Interviewer: How does a binder cover exposed hydrophobic side chains when charged ones, which prefer to stay in water, lie right beside them? That is the problem at this site on a 6-pyruvoyl tetrahydropterin synthase family protein from a Candidatus Lokiarchaeota archaeon.

The target: MGFKVVVKDSEIKFSACHFLKEPLKCSRIHGHNYYVSVEIESNLDENHFVVDFIELKQIVKSIVKPLDHFVLVPKYSKDLKITEKNESVKVVTESNKKYMFPKCDVKFLPLEATTSEILAKYIHSKLKELLPNKLITVRIEESKSTTAVFSDDGP

The starting minibinder, of 68 residues: SEINLFIVPVKERGKTEAAMRARAKAEALRMAQRKYGTKNTTFEVRVALIDREGETFTFLVFVTIRKN

Co-folded model of the target and the binder:
Amino acid sequence: MGFKVVVKDSEIKFSACHFLKEPLKCSRIHGHNYYVSVEIESNLDENHFVVDFIELKQIVKSIVKPLDHFVLVPKYSKDLKITEKNESVKVVTESNKKYMFPKCDVKFLPLEATTSEILAKYIHSKLKELLPNKLITVRIEESKSTTAVFSDDGP
Amino acid sequence: SEINLFIVPVKERGKTEAAMRARAKAEALRMAQRKYGTKNTTFEVRVALIDREGETFTFLVFVTIRKN
Repeated sequence: MGFKVVVKDSEIKFSACHFLKEPLKCSRIHGHNYYVSVEIESNLDENHFVVDFIELKQIVKSIVKPLDHFVLVPKYSKDLKITEKNESVKVVTESNKKYMFPKCDVKFLPLEATTSEILAKYIHSKLKELLPNKLITVRIEESKSTTAVFSDDGP
Repeated sequence: SEINLFIVPVKERGKTEAAMRARAKAEALRMAQRKYGTKNTTFEVRVALIDREGETFTFLVFVTIRKN
């Protein structure tokens, strides 16, 4: 049993492009505007709060901001060959499709993929490092009708 | 009471994440203390690892400052 706080704000977003596992259409490089919302559950503190709303909002914004306006590249992908040379990043797919990006446009993530499900889990892991004693749910919306969710186990 | 949030990325180079995390927390806390003062002030420090390249760790450090 616990109390819940939800932070959902149009300013908690990031725009990024990525590519997914072949042979799907979404394996082509493409972009999304990702909107992130977070639910925190716990007992109340001595001031009768789960968490300070303003603080939580700033924490979530600060975690998503480093993803904004980048090509997201999953370091641990089993399906991509990723090499860095000078100021460039080369990505080669299983079908031998080749991409070359300026290094400054790339955000490497310690992930096997960049699906919305995996990105939600990633953001959750950063929030868990900051709020280890809270139950946390992360929601990512790519579109008006599609939401990926990652949450702690509940009671 | 008054609440401020100080957010800073900190790079540390070393062998273990735990040791580098502790150094990042201490560095960010010193920076916050210098900026906000310590008299009648409470500091709470939270840290997330946001990147690692070899022995170089990048942390995002959040210091909550409460004036009592």

Designer: Every structure and every effect on binding here is computed by a predictive model, not measured.

Interviewer: The first round is R21V. The binder's R21, in its helix, forms a salt bridge with target E129. What happens?

Designer: Predicted binding is weaker, and the model cannot place the variant reliably. The lost charge pair could matter, but so could valine's branched shape, which suits helices poorly.

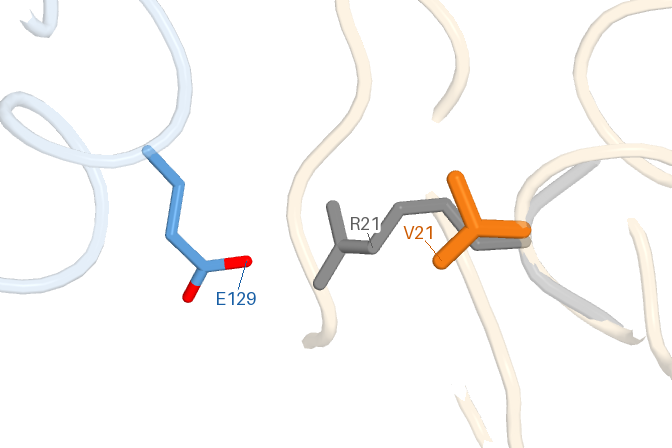
R21V laid onto the earlier pose near target E129, with the old side chain gray, the new one orange and target residues blue. Here and below, any dashes link polar atoms that lie close in one sampled model; some don't hold up in repeat predictions, and the text doesn't count them.

Interviewer: What about V47A, in the binder's second strand? That valine only grazes target E129 and L130.

Designer: It is expected to help, and becomes the running best. Alanine grazes the same residues, so the contacts don't explain the gain.

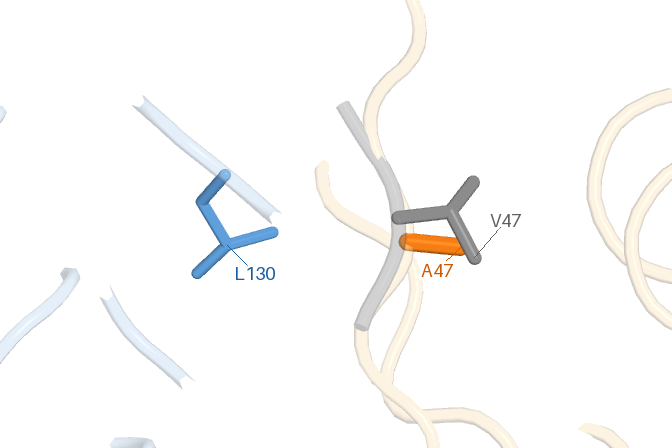
V47A beside target L130.

Interviewer: In the third strand, T64I replaces a threonine that hydrogen-bonds to target E55.

Designer: Predicted binding is far stronger, and the mutation is carried forward. The pose shifts: binder I64 and L5 rest against target F49, while binder I7 moves from target S62 to E55 and I59. Binder R46 loses its salt bridge to target E55. Covering the aromatic ring probably outweighs the lost polar contacts.

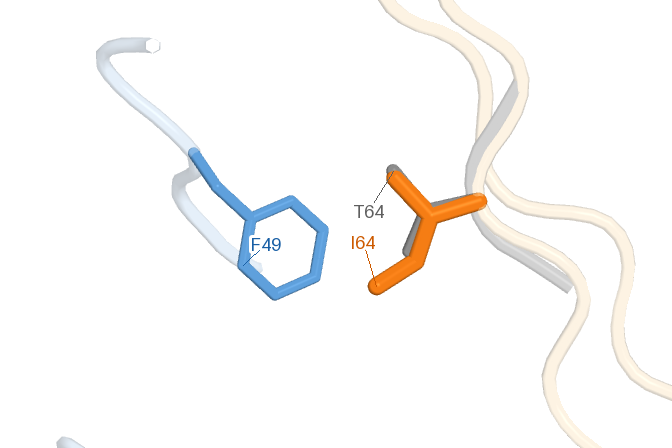
T64I by target F49, with the old binder laid onto the new pose.

Interviewer: Further along that strand, R66 lies against target N47 and hydrogen-bonds to its backbone. How does R66K fare?

Designer: About the same by the score, so arginine stays. Lysine makes no lasting contact, which suggests that bond contributes little.

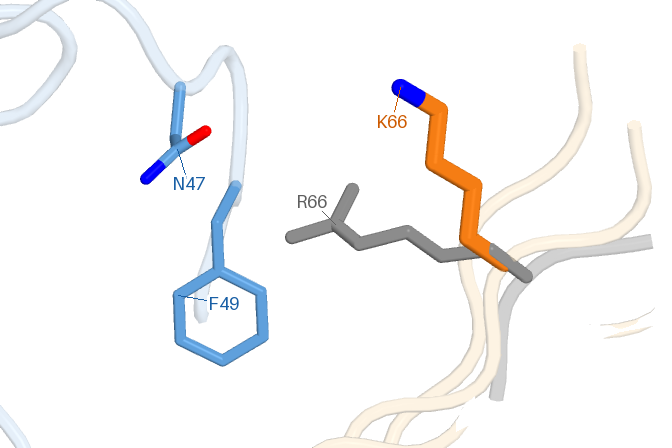
R66K with target N47 and F49.

Interviewer: And L5Y, in the first strand, where leucine touches target F49 and E55?

Designer: Predicted binding hardly changes, and leucine is retained. Tyrosine keeps E55 and hydrogen-bonds to target D45, and binder I3 reaches target E46 and N47. However, binder positions 5 and 64 both lose target F49, so gains and losses may cancel.

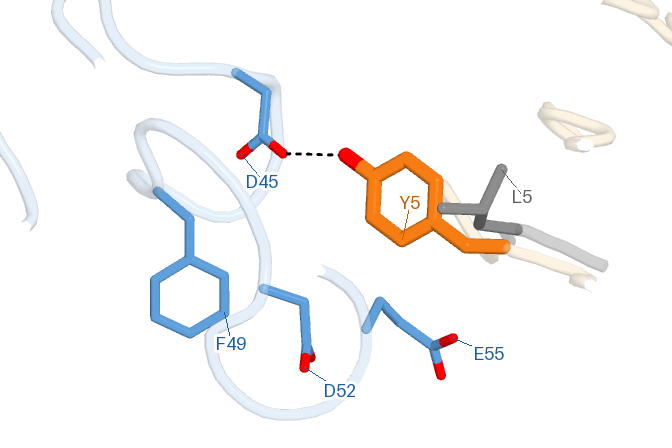
L5Y among target D45, F49, D52 and E55.

Interviewer: R21Q revisits the helix arginine paired with target E129.

Designer: It ties with the running best and isn't adopted. Glutamine has no consistent partner on the target, so the salt bridge looks dispensable here.

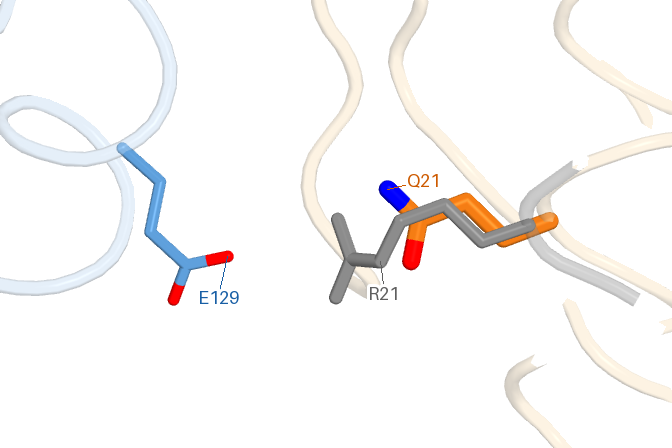
R21Q near target E129.

Interviewer: The binder's I50, in the second strand, sits against target S62 and I63. What does I50T do?

Designer: It is expected to hurt. Threonine still touches I63 but loses S62, and its hydroxyl is probably a poor neighbour for that hydrophobic side chain.

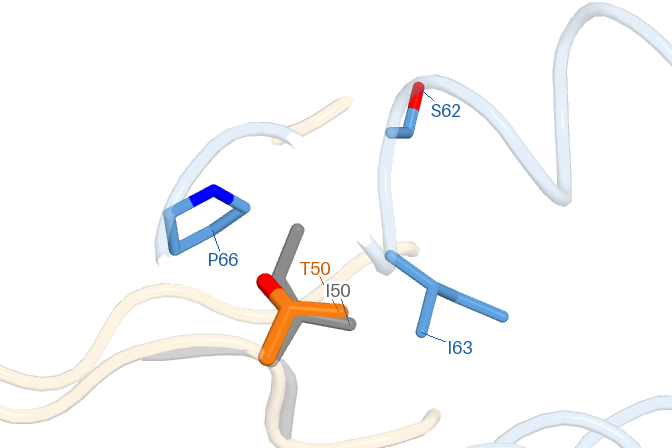
I50T with target S62, I63 and P66.

Interviewer: Next door, D51Y replaces an aspartate that touches target P66 and pairs with target K107.

Designer: That variant is far inferior by the score. Tyrosine leans on K107, but the salt bridge is gone, as is another from binder E53 to the same lysine. Binder I50 also loses target I63. The lysine seems to favor an acidic partner, though the ring's bulk may share the blame.

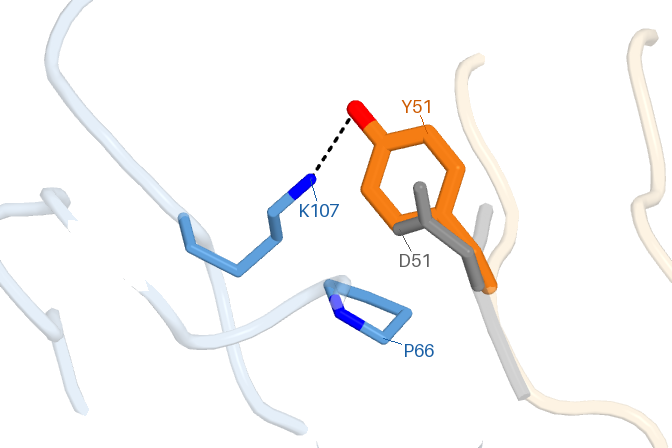
D51Y beside target P66 and K107.

Interviewer: What of A47P? The binder's alanine only brushes target E129 and L130.

Designer: Predicted binding is far weaker, with no dependable placement on the target. Proline lacks an amide hydrogen and restricts the backbone, so it likely distorts the second strand.

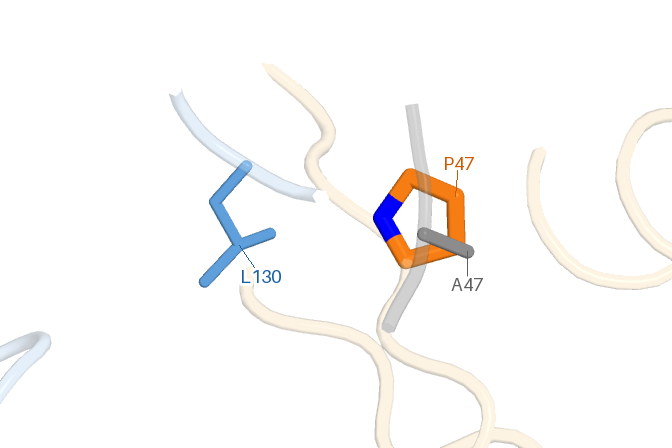
A47P near target L130.

Interviewer: F62L changes a third-strand ring that meets target I59, L130 and L131.

Designer: It is superior by the score and becomes the running best. Leucine keeps only L130, but binder L5 gains target V51, binder R46 gains target F49, and binder I7 makes a backbone hydrogen bond to target Q58. A smaller side chain may let the surrounding sheet settle closer.

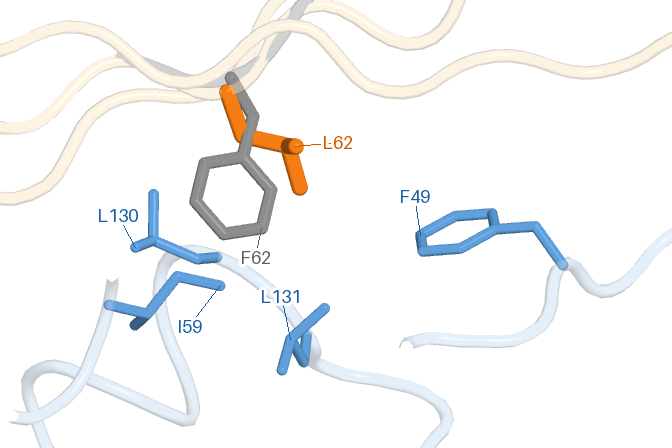
F62L among target F49, I59, L130 and L131.

Interviewer: How about I64W, where the binder's isoleucine rests on target F49?

Designer: No real change is expected, so isoleucine stays. Tryptophan touches target F49 and L131, and binder L62 reaches target I59. Binder I3 and L5 both lose F49, however, so the larger ring apparently just trades contacts.

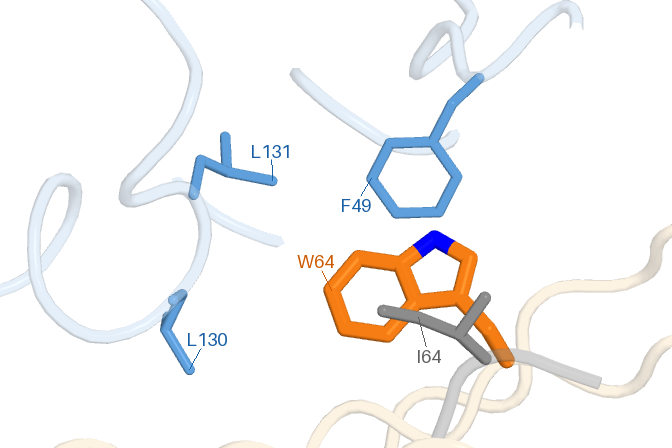
I64W with target F49, L130 and L131.

Interviewer: I50V shortens the isoleucine lying against target S62 and I63.

Designer: It comes out level, leaving the running best unchanged. Valine touches only I63, just as threonine does. Since the two are similar in size, polarity is the likelier cause of threonine's penalty.

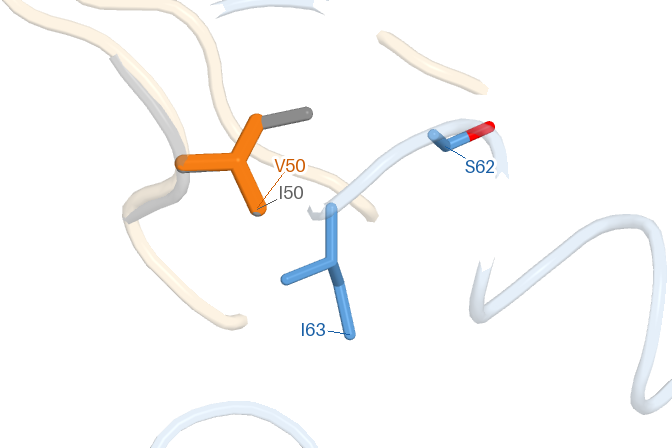
I50V beside target S62 and I63.

Interviewer: And R21N, again replacing the partner of target E129?

Designer: Predicted binding holds steady, and arginine remains. Like glutamine, asparagine finds no stable contact. It is also a poor helix former, so helix preference alone hardly explains valine's result, which may depend on the starting design it is placed in.

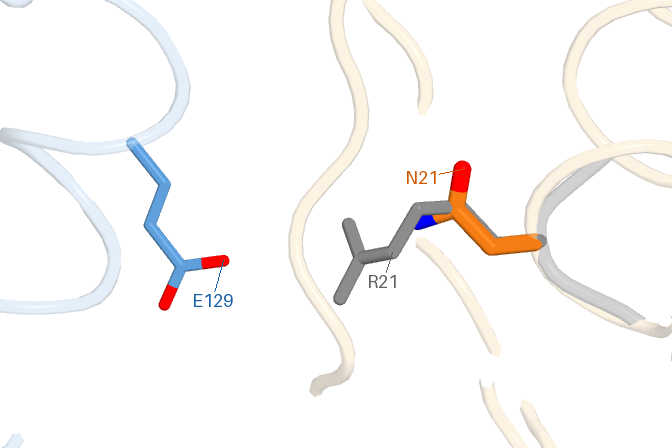
R21N near target E129.

Interviewer: In the third strand, L60 contacts target I59, S62 and L130. What follows from L60E?

Designer: It is expected to hurt badly. The pose shifts, glutamate only skims target Y122 and K126, and binder I3 and L5 come off target F49. Burying a charge between hydrophobic residues probably costs too much.

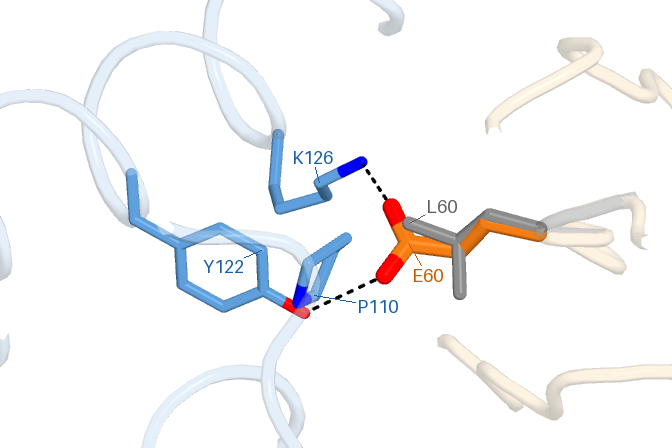
L60E with target P110, Y122 and K126, the old binder laid onto the new pose.

Interviewer: I64F puts another ring in place of the isoleucine on target F49.

Designer: The score is essentially unmoved, and the mutation isn't kept. Phenylalanine holds F49 and binder L62 gains target I59, but binder L5 and R46 lose F49. Extra bulk again seems to add nothing.

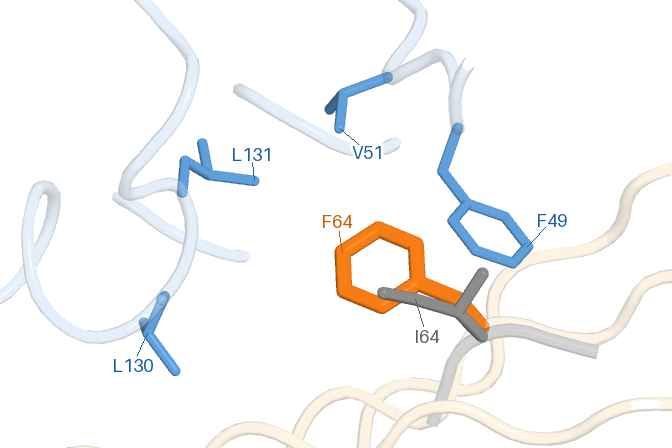
I64F among target F49, V51, L130 and L131.

Interviewer: What does I50R do where isoleucine meets target S62 and I63?

Designer: Predicted binding is weaker. Arginine touches both, adds target P66 and hydrogen-bonds to S62. Those additions may not repay the cost of drawing a charged group partly out of water.

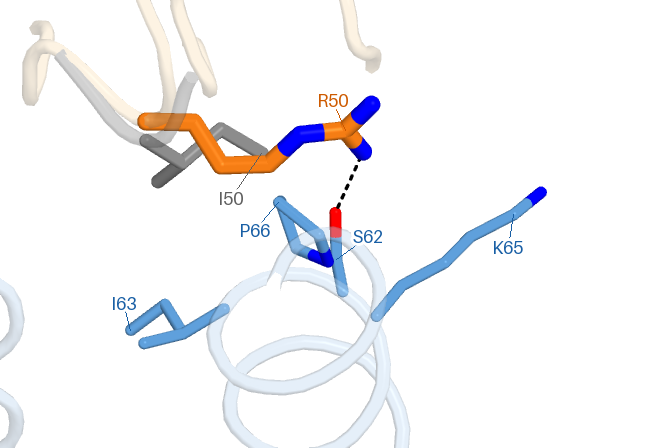
I50R with target S62, I63, K65 and P66.

Interviewer: The second strand's R46 lies across target F49, L130 and P132, and hydrogen-bonds to the L130 backbone. What about R46M?

Designer: It is neither superior nor inferior by the score, so arginine stays. Methionine keeps L130 and P132, suggesting that a long side chain matters more than the charge or hydrogen bond.

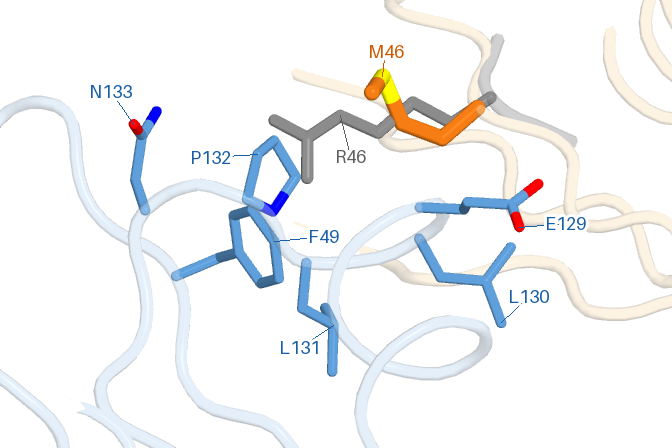
R46M among target F49, E129, L130, L131, P132 and N133.

Interviewer: Which design is best overall?

Designer: The one carrying V47A, T64I and F62L. Its predicted binding is far stronger than the start's, and its interface is modelled with confidence.

Its sequence: SEINLFIVPVKERGKTEAAMRARAKAEALRMAQRKYGTKNTTFEVRAALIDREGETFTFLVLVIIRKN

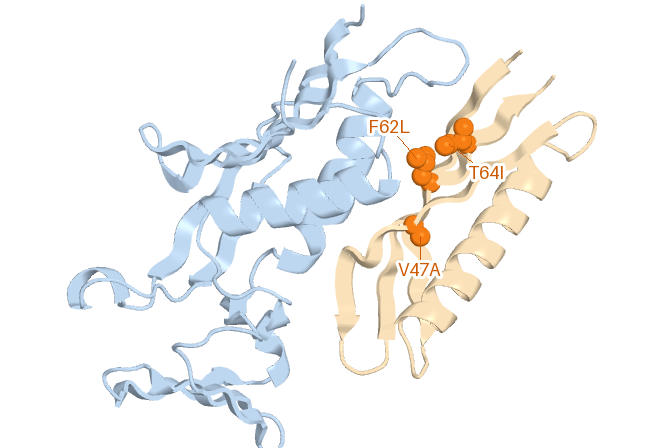
The whole final complex, target pale blue and binder pale orange, with the side chains changed by V47A, T64I and F62L as orange spheres.

Interviewer: So what does this target want from a binder?

Designer: The predictions favor a sheet with a hydrophobic face. Binder I3, L5 and I64 gather around target F49, with isoleucine far ahead of threonine at 64 and aromatic rings no better. Binder L60 covers target I59 and L130, and leucine is preferred to phenylalanine at 62. Position 50 suits isoleucine or valine against target I63, position 47 favors alanine, and 46 accepts arginine or methionine.

Among charge pairs, those from binder D51 and E53 to target K107 look worth keeping, although E53 is never changed itself. The contacts of binder R21 and R66 appear optional. The predictions argue against glutamate at 60, threonine or arginine at 50, tyrosine at 51, proline at 47 and, at least in the starting design, valine at 21.